Our target is a glutaredoxin from Pentapetalae, a large group of flowering plants. The site of interest is a patch where loops meet helices, with aromatic side chains in the middle and charged ones around the edge. We started from an 86-residue minibinder. The structures that follow, and every effect on binding, were predicted by computer, and none was measured.

The target's sequence: MGTDVKLRADSAIDRLVKENKVVAFIKGSRSAPLCGFSQRVVGILENQGVDYESVDVLDEGYNSGLRETLKKYSNWPTFPQIFVNGELLGGFDILSSMQEKGELSSLSKK

The starting binder's sequence: MSKKEIIDEYEKKLLKIVRKNEKKSREEKKNLLLEFAKEIIKDLGLESKLAEINKYIEDYSELVFNSDDFEDSALMLIMAFRRLVQ

Structure prediction before any mutation:
Amino acid sequence: MGTDVKLRADSAIDRLVKENKVVAFIKGSRSAPLCGFSQRVVGILENQGVDYESVDVLDEGYNSGLRETLKKYSNWPTFPQIFVNGELLGGFDILSSMQEKGELSSLSKK
Amino acid sequence: MSKKEIIDEYEKKLLKIVRKNEKKSREEKKNLLLEFAKEIIKDLGLESKLAEINKYIEDYSELVFNSDDFEDSALMLIMAFRRLVQ
Repeated sequence: MGTDVKLRADSAIDRLVKENKVVAFIKGSRSAPLCGFSQRVVGILENQGVDYESVDVLDEGYNSGLRETLKKYSNWPTFPQIFVNGELLGGFDILSSMQEKGELSSLSKK
Repeated sequence: MSKKEIIDEYEKKLLKIVRKNEKKSREEKKNLLLEFAKEIIKDLGLESKLAEINKYIEDYSELVFNSDDFEDSALMLIMAFRRLVQ
């Protein structure tokens, strides 16, 4: 049971983050974030004009078990989680720091 | 125990505290994290980092909207400690 679900979820995550330049795993939708950290990250990405895919990790109907699978996949325990070019960039603290340093242009690149 | 293993044990304790205090006010949750952080600081000899950790807790508190955010703020605190001992 757990192995089958984990393997399928792992491969779906891996494909998504490798096929899209920026993927944001957030709590809620990009139009209606459900937590303050996700709201701030969405705001940063939108303000920079980043082309990104978002995934609502709280949507149990479609993404059941995704939060726990993502924690194992990324070795990162919190949300949001931002992936760039198939690699975990980080979460709120990392993205906020990049904004303060003016380093966000790398997220708009190919 | 390595510093990583010590922090792992604190993470387990903190998650139990988070579950028991889901209905607390934002201010009460902030104070719980601060008191918990002081214990970690003492065990790891990080007294010089108290002001930095306190600033993180204050900043996180402003973004905690619900119990799920409380858990994330607690885990972000743990991750801040992991970065400090690297």

On the target, helices supplied G36, F37, Q39, R40, R67, F92 and D93, while loops supplied K27, P33, L34, C35, W76, P77, T78 and F79. The starting binder met this surface with its third helix, its fourth helix and the loop between them. Its Y60, L63, S73 and M76 gathered around the target's F37, and its D68 and D72 paired with the target's K27. Swaps always refer to the binder, and each step was built on, and compared with, the best design so far.

The first step, V64L/D69K, was predicted to diminish binding sharply. The binder's V64, in the loop, had only grazed the target's F37, while D69, in the fourth helix, had rested against the target's C35. The variant could not be placed on the target with confidence. A lysine near the target's K27 and R67 may have been repelled, though the larger leucine could also have contributed.

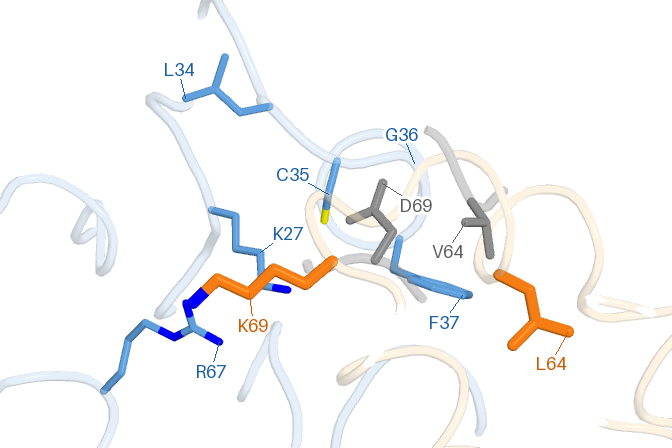
V64L/D69K is shown near the target's K27, C35, F37 and R67, with old side chains gray, new ones orange and target residues blue. The close-ups each come from a single predicted structure, whose polar contacts are dashed; the text goes by what most predictions agree on, which may be fewer bonds.

Next came D72E, with a large predicted drop in binding. From the fourth helix, the aspartate had formed a salt bridge with the target's K27, leaned on T78 and hydrogen-bonded to the backbone of F79. Glutamate kept the charge and added one carbon, yet no reliable complex emerged. In these surroundings, the extra reach may have been hard to accommodate.

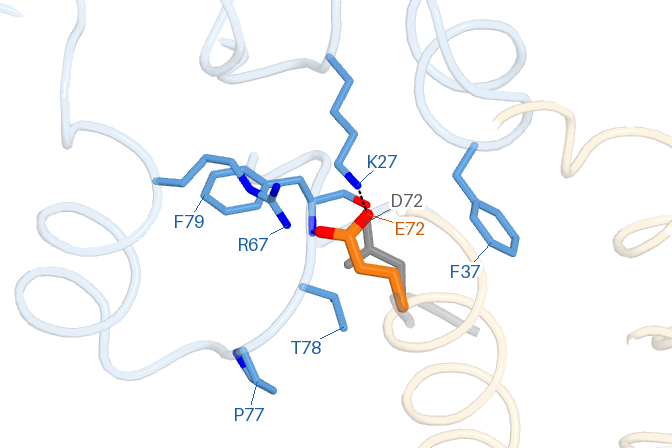
D72E is shown with the target's K27, R67, T78 and F79.

L63I/L75F was also predicted to diminish binding greatly. The binder's L63, at the end of the third helix, had nestled among the target's G36, F37, R40 and F92, with a hydrogen bond from its backbone to that of G36. Its L75 had lain against the target's P77 and T78. Both swaps kept the hydrophobic character but altered the shape, and with the pose now uncertain, neither could be singled out.

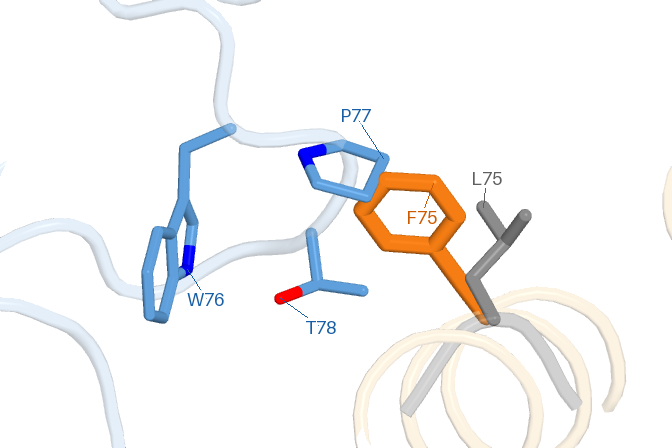
The L75F swap is shown beside the target's W76, P77 and T78.

Step four was Y60H, and it was predicted to boost binding greatly. In the third helix, tyrosine had touched the target's F37 and D93 and hydrogen-bonded to D93. Histidine kept the hydrogen bond and the contact with F37, and it also reached the target's F92. Elsewhere, the binder's Y56 gained a hydrogen bond to the target's D93 and its V64 settled against F37, although its M76 lost touch with F92. The smaller ring plausibly let this helix seat more closely. With H60 carried forward, this became the best design so far.

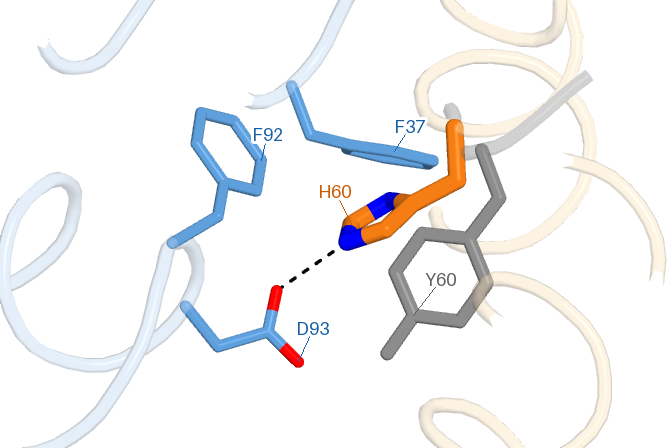
Y60H is shown with the target's F37, F92 and D93.

With D68Q/M79W, predicted binding fell steeply. The binder's D68, early in the fourth helix, had made salt bridges to the target's K27 and R67, and its M79 had rested on the target's P77. Glutamine removed the charge, and tryptophan put a rigid double ring in place of a flexible chain. Either might explain why no dependable pose was found.

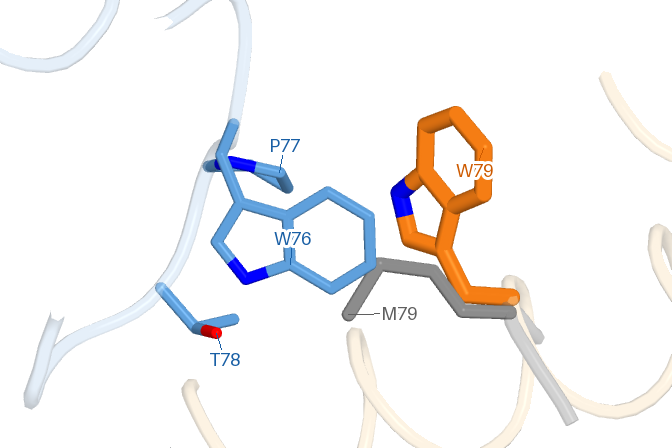
The M79W swap is shown beside the target's W76, P77 and T78.

The pair V64F/D72L was predicted to diminish binding severely, and it left the binder's placement unresolved. Leucine could reproduce neither the aspartate's salt bridge to the target's K27 nor its hydrogen bond to the backbone of F79. At the same time, phenylalanine added bulk where the binder's V64 already touched the target's F37.

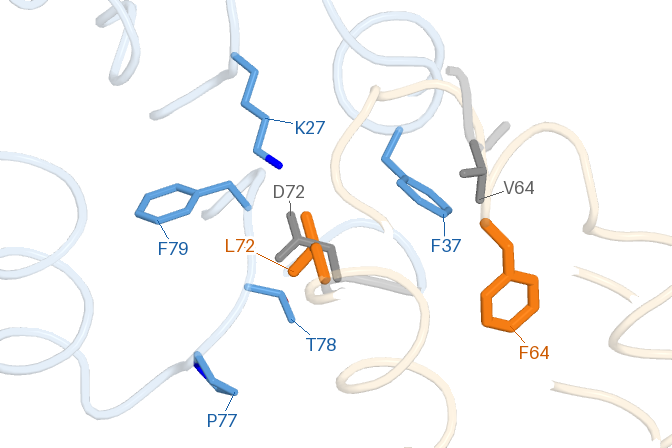
V64F/D72L is shown with the target's K27, F37, T78 and F79.

For D72S/L75E, the prediction was again much diminished binding, with no trustworthy pose. Serine was short and neutral, a poor stand-in for an acid paired with the target's K27. Glutamate brought a charge to where the binder's L75 had lain against the target's T78. Moving the acid one turn along the helix apparently did not preserve its role.

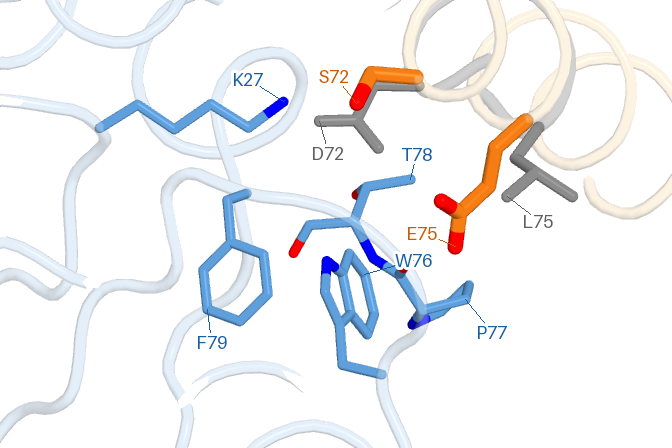
D72S/L75E is shown with the target's K27, P77, T78 and F79.

Step eight, F65W/D72E, was predicted to boost binding. In the binder's loop, phenylalanine had covered the target's C35 and G36, and the broader tryptophan spread onto L34 and Q39 as well. The binder's E72 kept the aspartate's contacts with the target's K27, T78 and F79 and added a salt bridge to R67.

Remember that D72E on its own had been strongly unfavorable in the starting design. Here it had H60 and W65 for company, so its effect may depend on its surroundings. Because F65W was not tested alone, we cannot divide the credit. Both swaps joined H60 in the best design so far.

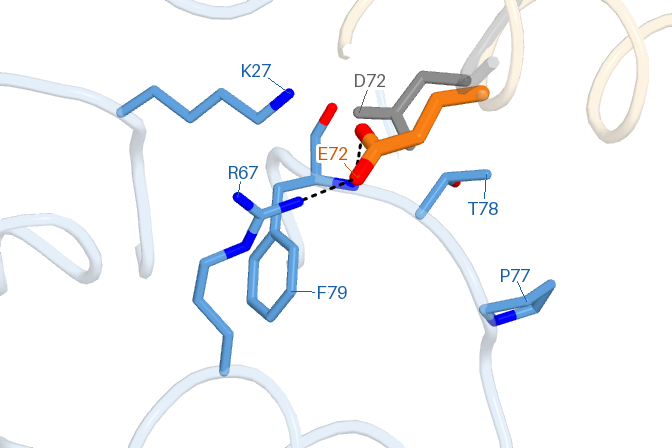
The D72E swap is shown with the target's K27, R67, T78 and F79.

Then came E72K, predicted to diminish binding drastically. The glutamate had bridged to the target's K27 and R67 and accepted a hydrogen bond from the backbone of F79. Lysine could fill none of those roles, and the variant had no convincing pose. Repulsion between like charges was the natural reading.

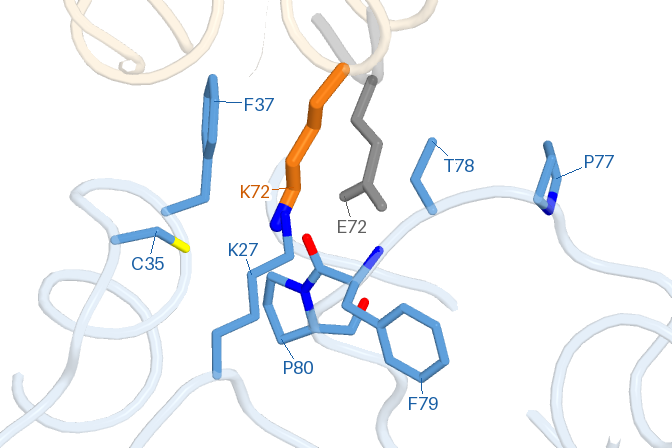
E72K is shown with the target's K27, R67-facing loop residues P77 and T78, and F79.

S73A removed just a hydroxyl group from the fourth helix, and it was predicted to diminish binding by a wide margin. Alanine still touched the target's F37, as serine had, but its neighbors shifted. The binder's D69 gave up a salt bridge with the target's K27 for a hydrogen bond to the backbone of G36, and both it and E72 moved against F37. The binder's L63 lost its backbone bond to the target's G36, and V64 lost contact with F37. Serine may therefore have helped to keep the surrounding residues aligned.

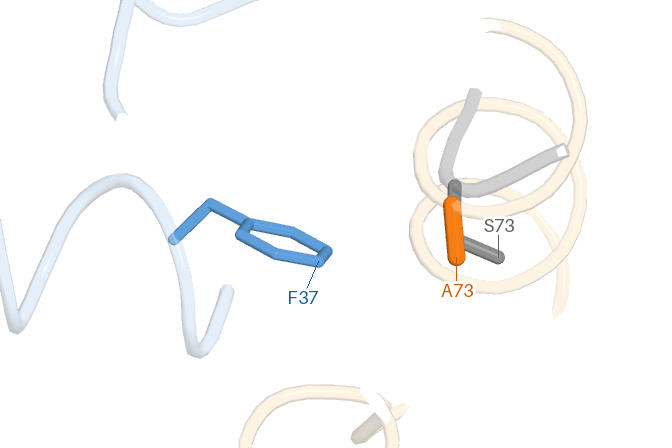
S73A is shown next to the target's F37.

After L63Q, predicted binding was much weaker, and the complex could not be modelled with confidence. Leucine had sat against the target's G36, F37, R40 and F92. A polar amide was probably a poor match for a spot lined with aromatic rings, where it would shed water and find little to bond with in return.

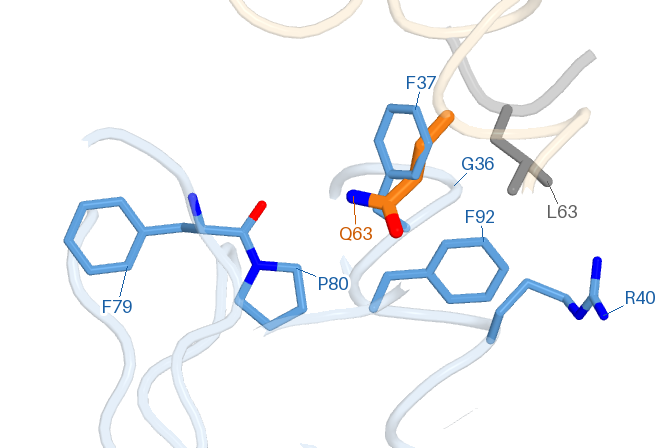
L63Q is shown with the target's G36, F37, R40 and F92.

Step twelve, H60R/L63F, was predicted to diminish binding heavily. Arginine made a salt bridge with the target's D93 and still touched F37, but it lost histidine's contact with F92. Phenylalanine kept leucine's neighbors but lost the backbone bond to the target's G36. Farther off, the binder's D69 and E72 lost their salt bridges to the target's K27 and R67, respectively, and its L75 left P77. New contacts, including a hydrogen bond from D69 to the target's G36, did not compensate. The larger side chains may together have nudged the binder out of position.

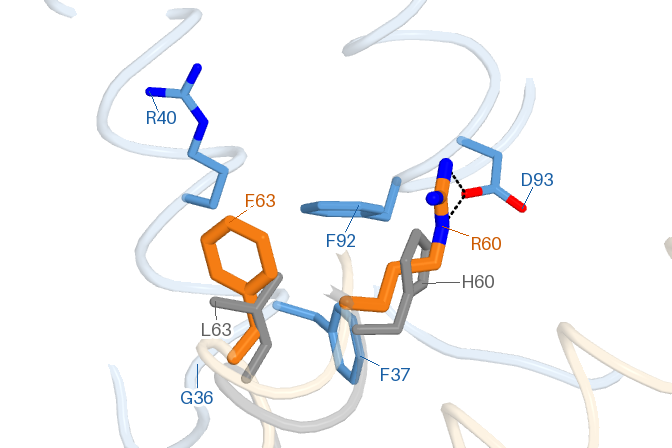
H60R/L63F is shown with the target's G36, F37, R40, F92 and D93.

A large loss of binding was predicted for D69L/M76Y, which gave no credible pose. Leucine could not maintain the salt bridge from the binder's D69 to the target's K27. Tyrosine set a stiff ring where the binder's M76 had fitted against the target's F37 and T78. Lost charge, crowding or both could have been responsible.

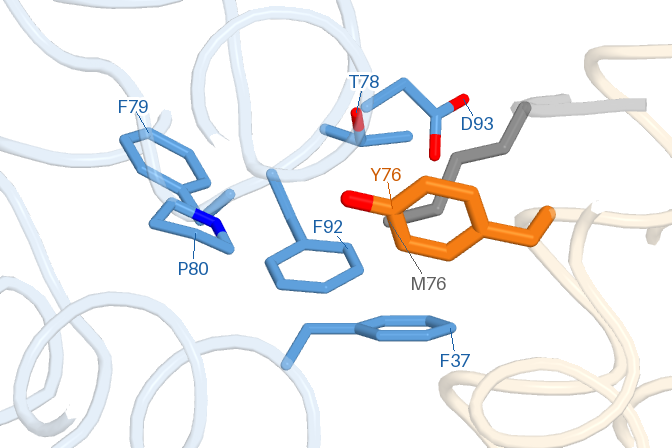
The M76Y swap is shown with the target's F37, T78, F79 and F92.

We then had Y56W, predicted to diminish binding substantially. From the third helix, tyrosine had rested on the target's D93 and hydrogen-bonded to it, whereas tryptophan hardly reached that residue. The binder's V64 also lost contact with the target's F37, while its E72 gained one with F79. The tyrosine hydroxyl seemed to matter more here than a larger ring.

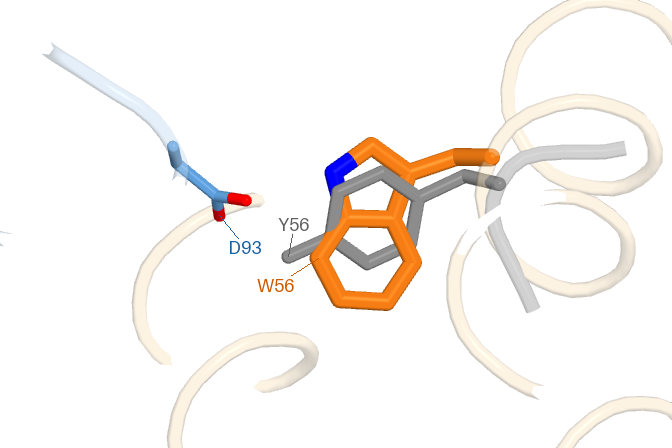
Y56W is shown next to the target's D93.

M76H, too, came with a steep fall in predicted binding. Histidine touched the target's F37 and T78 just as methionine had, so the contacts did not explain the result. Perhaps a flexible, nonpolar chain filled that space better than a polar ring could.

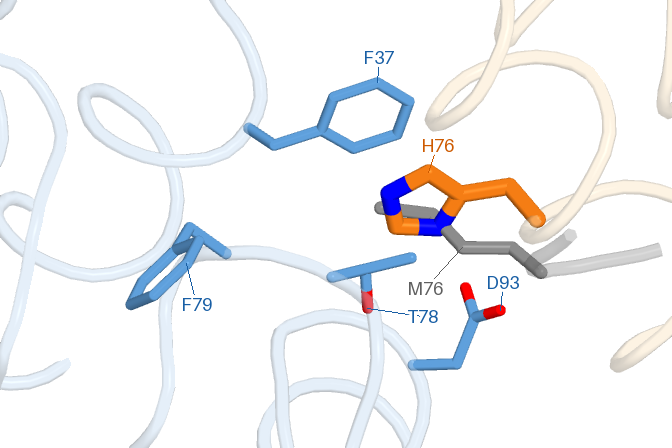
M76H is shown with the target's F37, T78, F79 and D93.

The swap S73N was predicted to diminish binding greatly. Serine had sat against the target's F37, but asparagine made no lasting contact with the target at all. Taken with the alanine result, this suggested a position that needed both serine's small size and its hydroxyl.

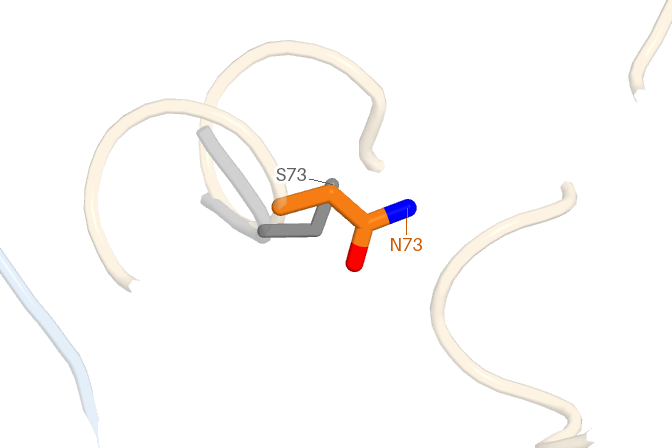
S73N is shown with no target residue close enough to be drawn.

With E72A, binding was predicted to diminish sharply, and no clear pose remained. Alanine gave up the salt bridges to the target's K27 and R67 and the hydrogen bond to the backbone of F79. Unlike lysine, it introduced no opposing charge, which suggested that simply losing the acid was costly.

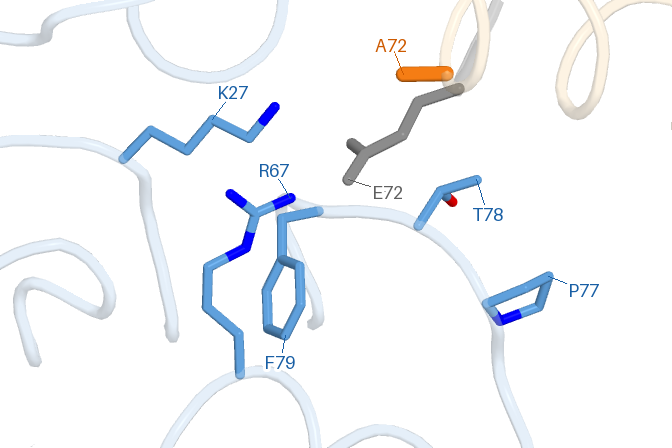
E72A is shown with the target's K27, R67, T78 and F79.

L63F/R83H was predicted to diminish binding severely, and the binder's position was again in doubt. Phenylalanine enlarged the side chain that had fitted against the target's G36, F37, R40 and F92. In the fourth helix, histidine, shorter and mostly neutral, replaced an arginine that had formed a salt bridge with the target's D93. As before, L63F was not isolated, so its own share was unknown.

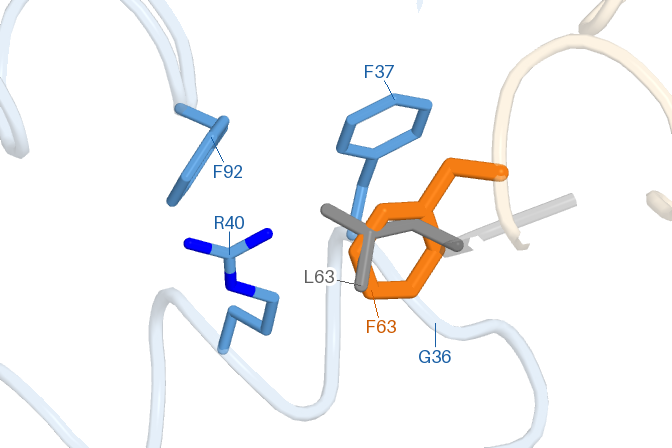
The L63F swap is shown with the target's G36, F37, R40 and F92.

For W65Q/M76A, the prediction was greatly diminished binding, without a settled pose. The binder's W65 had covered the target's L34, C35, G36 and Q39, and its M76 had reached the target's F37 and T78. Both replacements were smaller, and together they probably stripped away too much nonpolar surface.

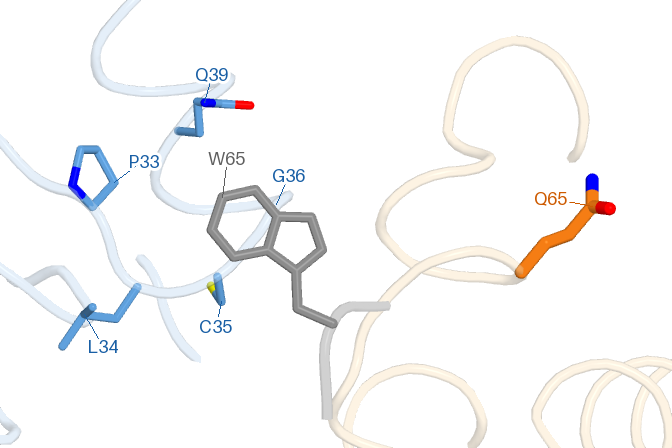
The W65Q swap is shown with the target's L34, C35, G36 and Q39.

The best design overall was therefore the one from step eight, carrying Y60H/F65W/D72E. It was predicted to bind far better than the starting design, and its interface was modelled with confidence.

Its sequence: MSKKEIIDEYEKKLLKIVRKNEKKSREEKKNLLLEFAKEIIKDLGLESKLAEINKYIEDHSELVWNSDDFEESALMLIMAFRRLVQ

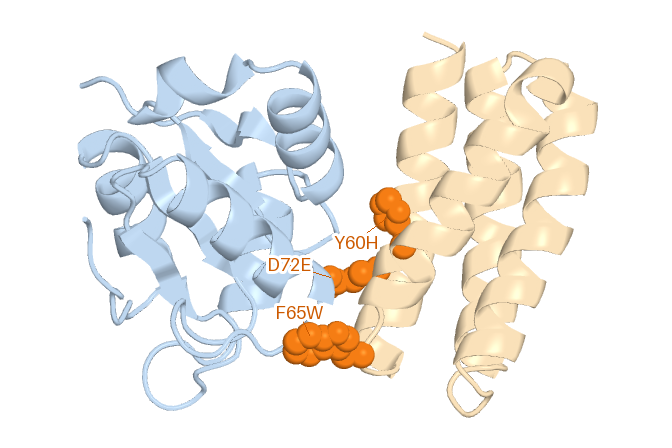
The final complex is shown with the target pale blue, the binder pale orange and the side chains that differ from the start as orange spheres.

So what did this target want from a binder? Around its F37, the predictions favored a close fit, with leucine at binder position 63, flexible methionine at 76 and small serine at 73, joined by valine at 64. Toward the target's D93, they favored hydrogen bonds from tyrosine at 56 and a compact histidine at 60, with arginine at 83 supplying a salt bridge. Facing the target's K27 and R67, they favored acids at binder positions 68, 69 and 72. The evidence was firmest at 72, where glutamate was preferred only in the company of H60 and W65. That tryptophan covered the target's L34 through G36 and Q39, while the binder's L75 and M79 lay along the target's W76 to T78, though these positions were changed only in pairs of swaps.

The predictions argued against removing or reversing the charge at binder position 72, placing polar side chains at 63 or 76, and replacing Y56 with tryptophan or S73 with alanine or asparagine. Extra bulk near the target's F37 also appeared only in designs with weaker predicted binding, although always alongside another swap.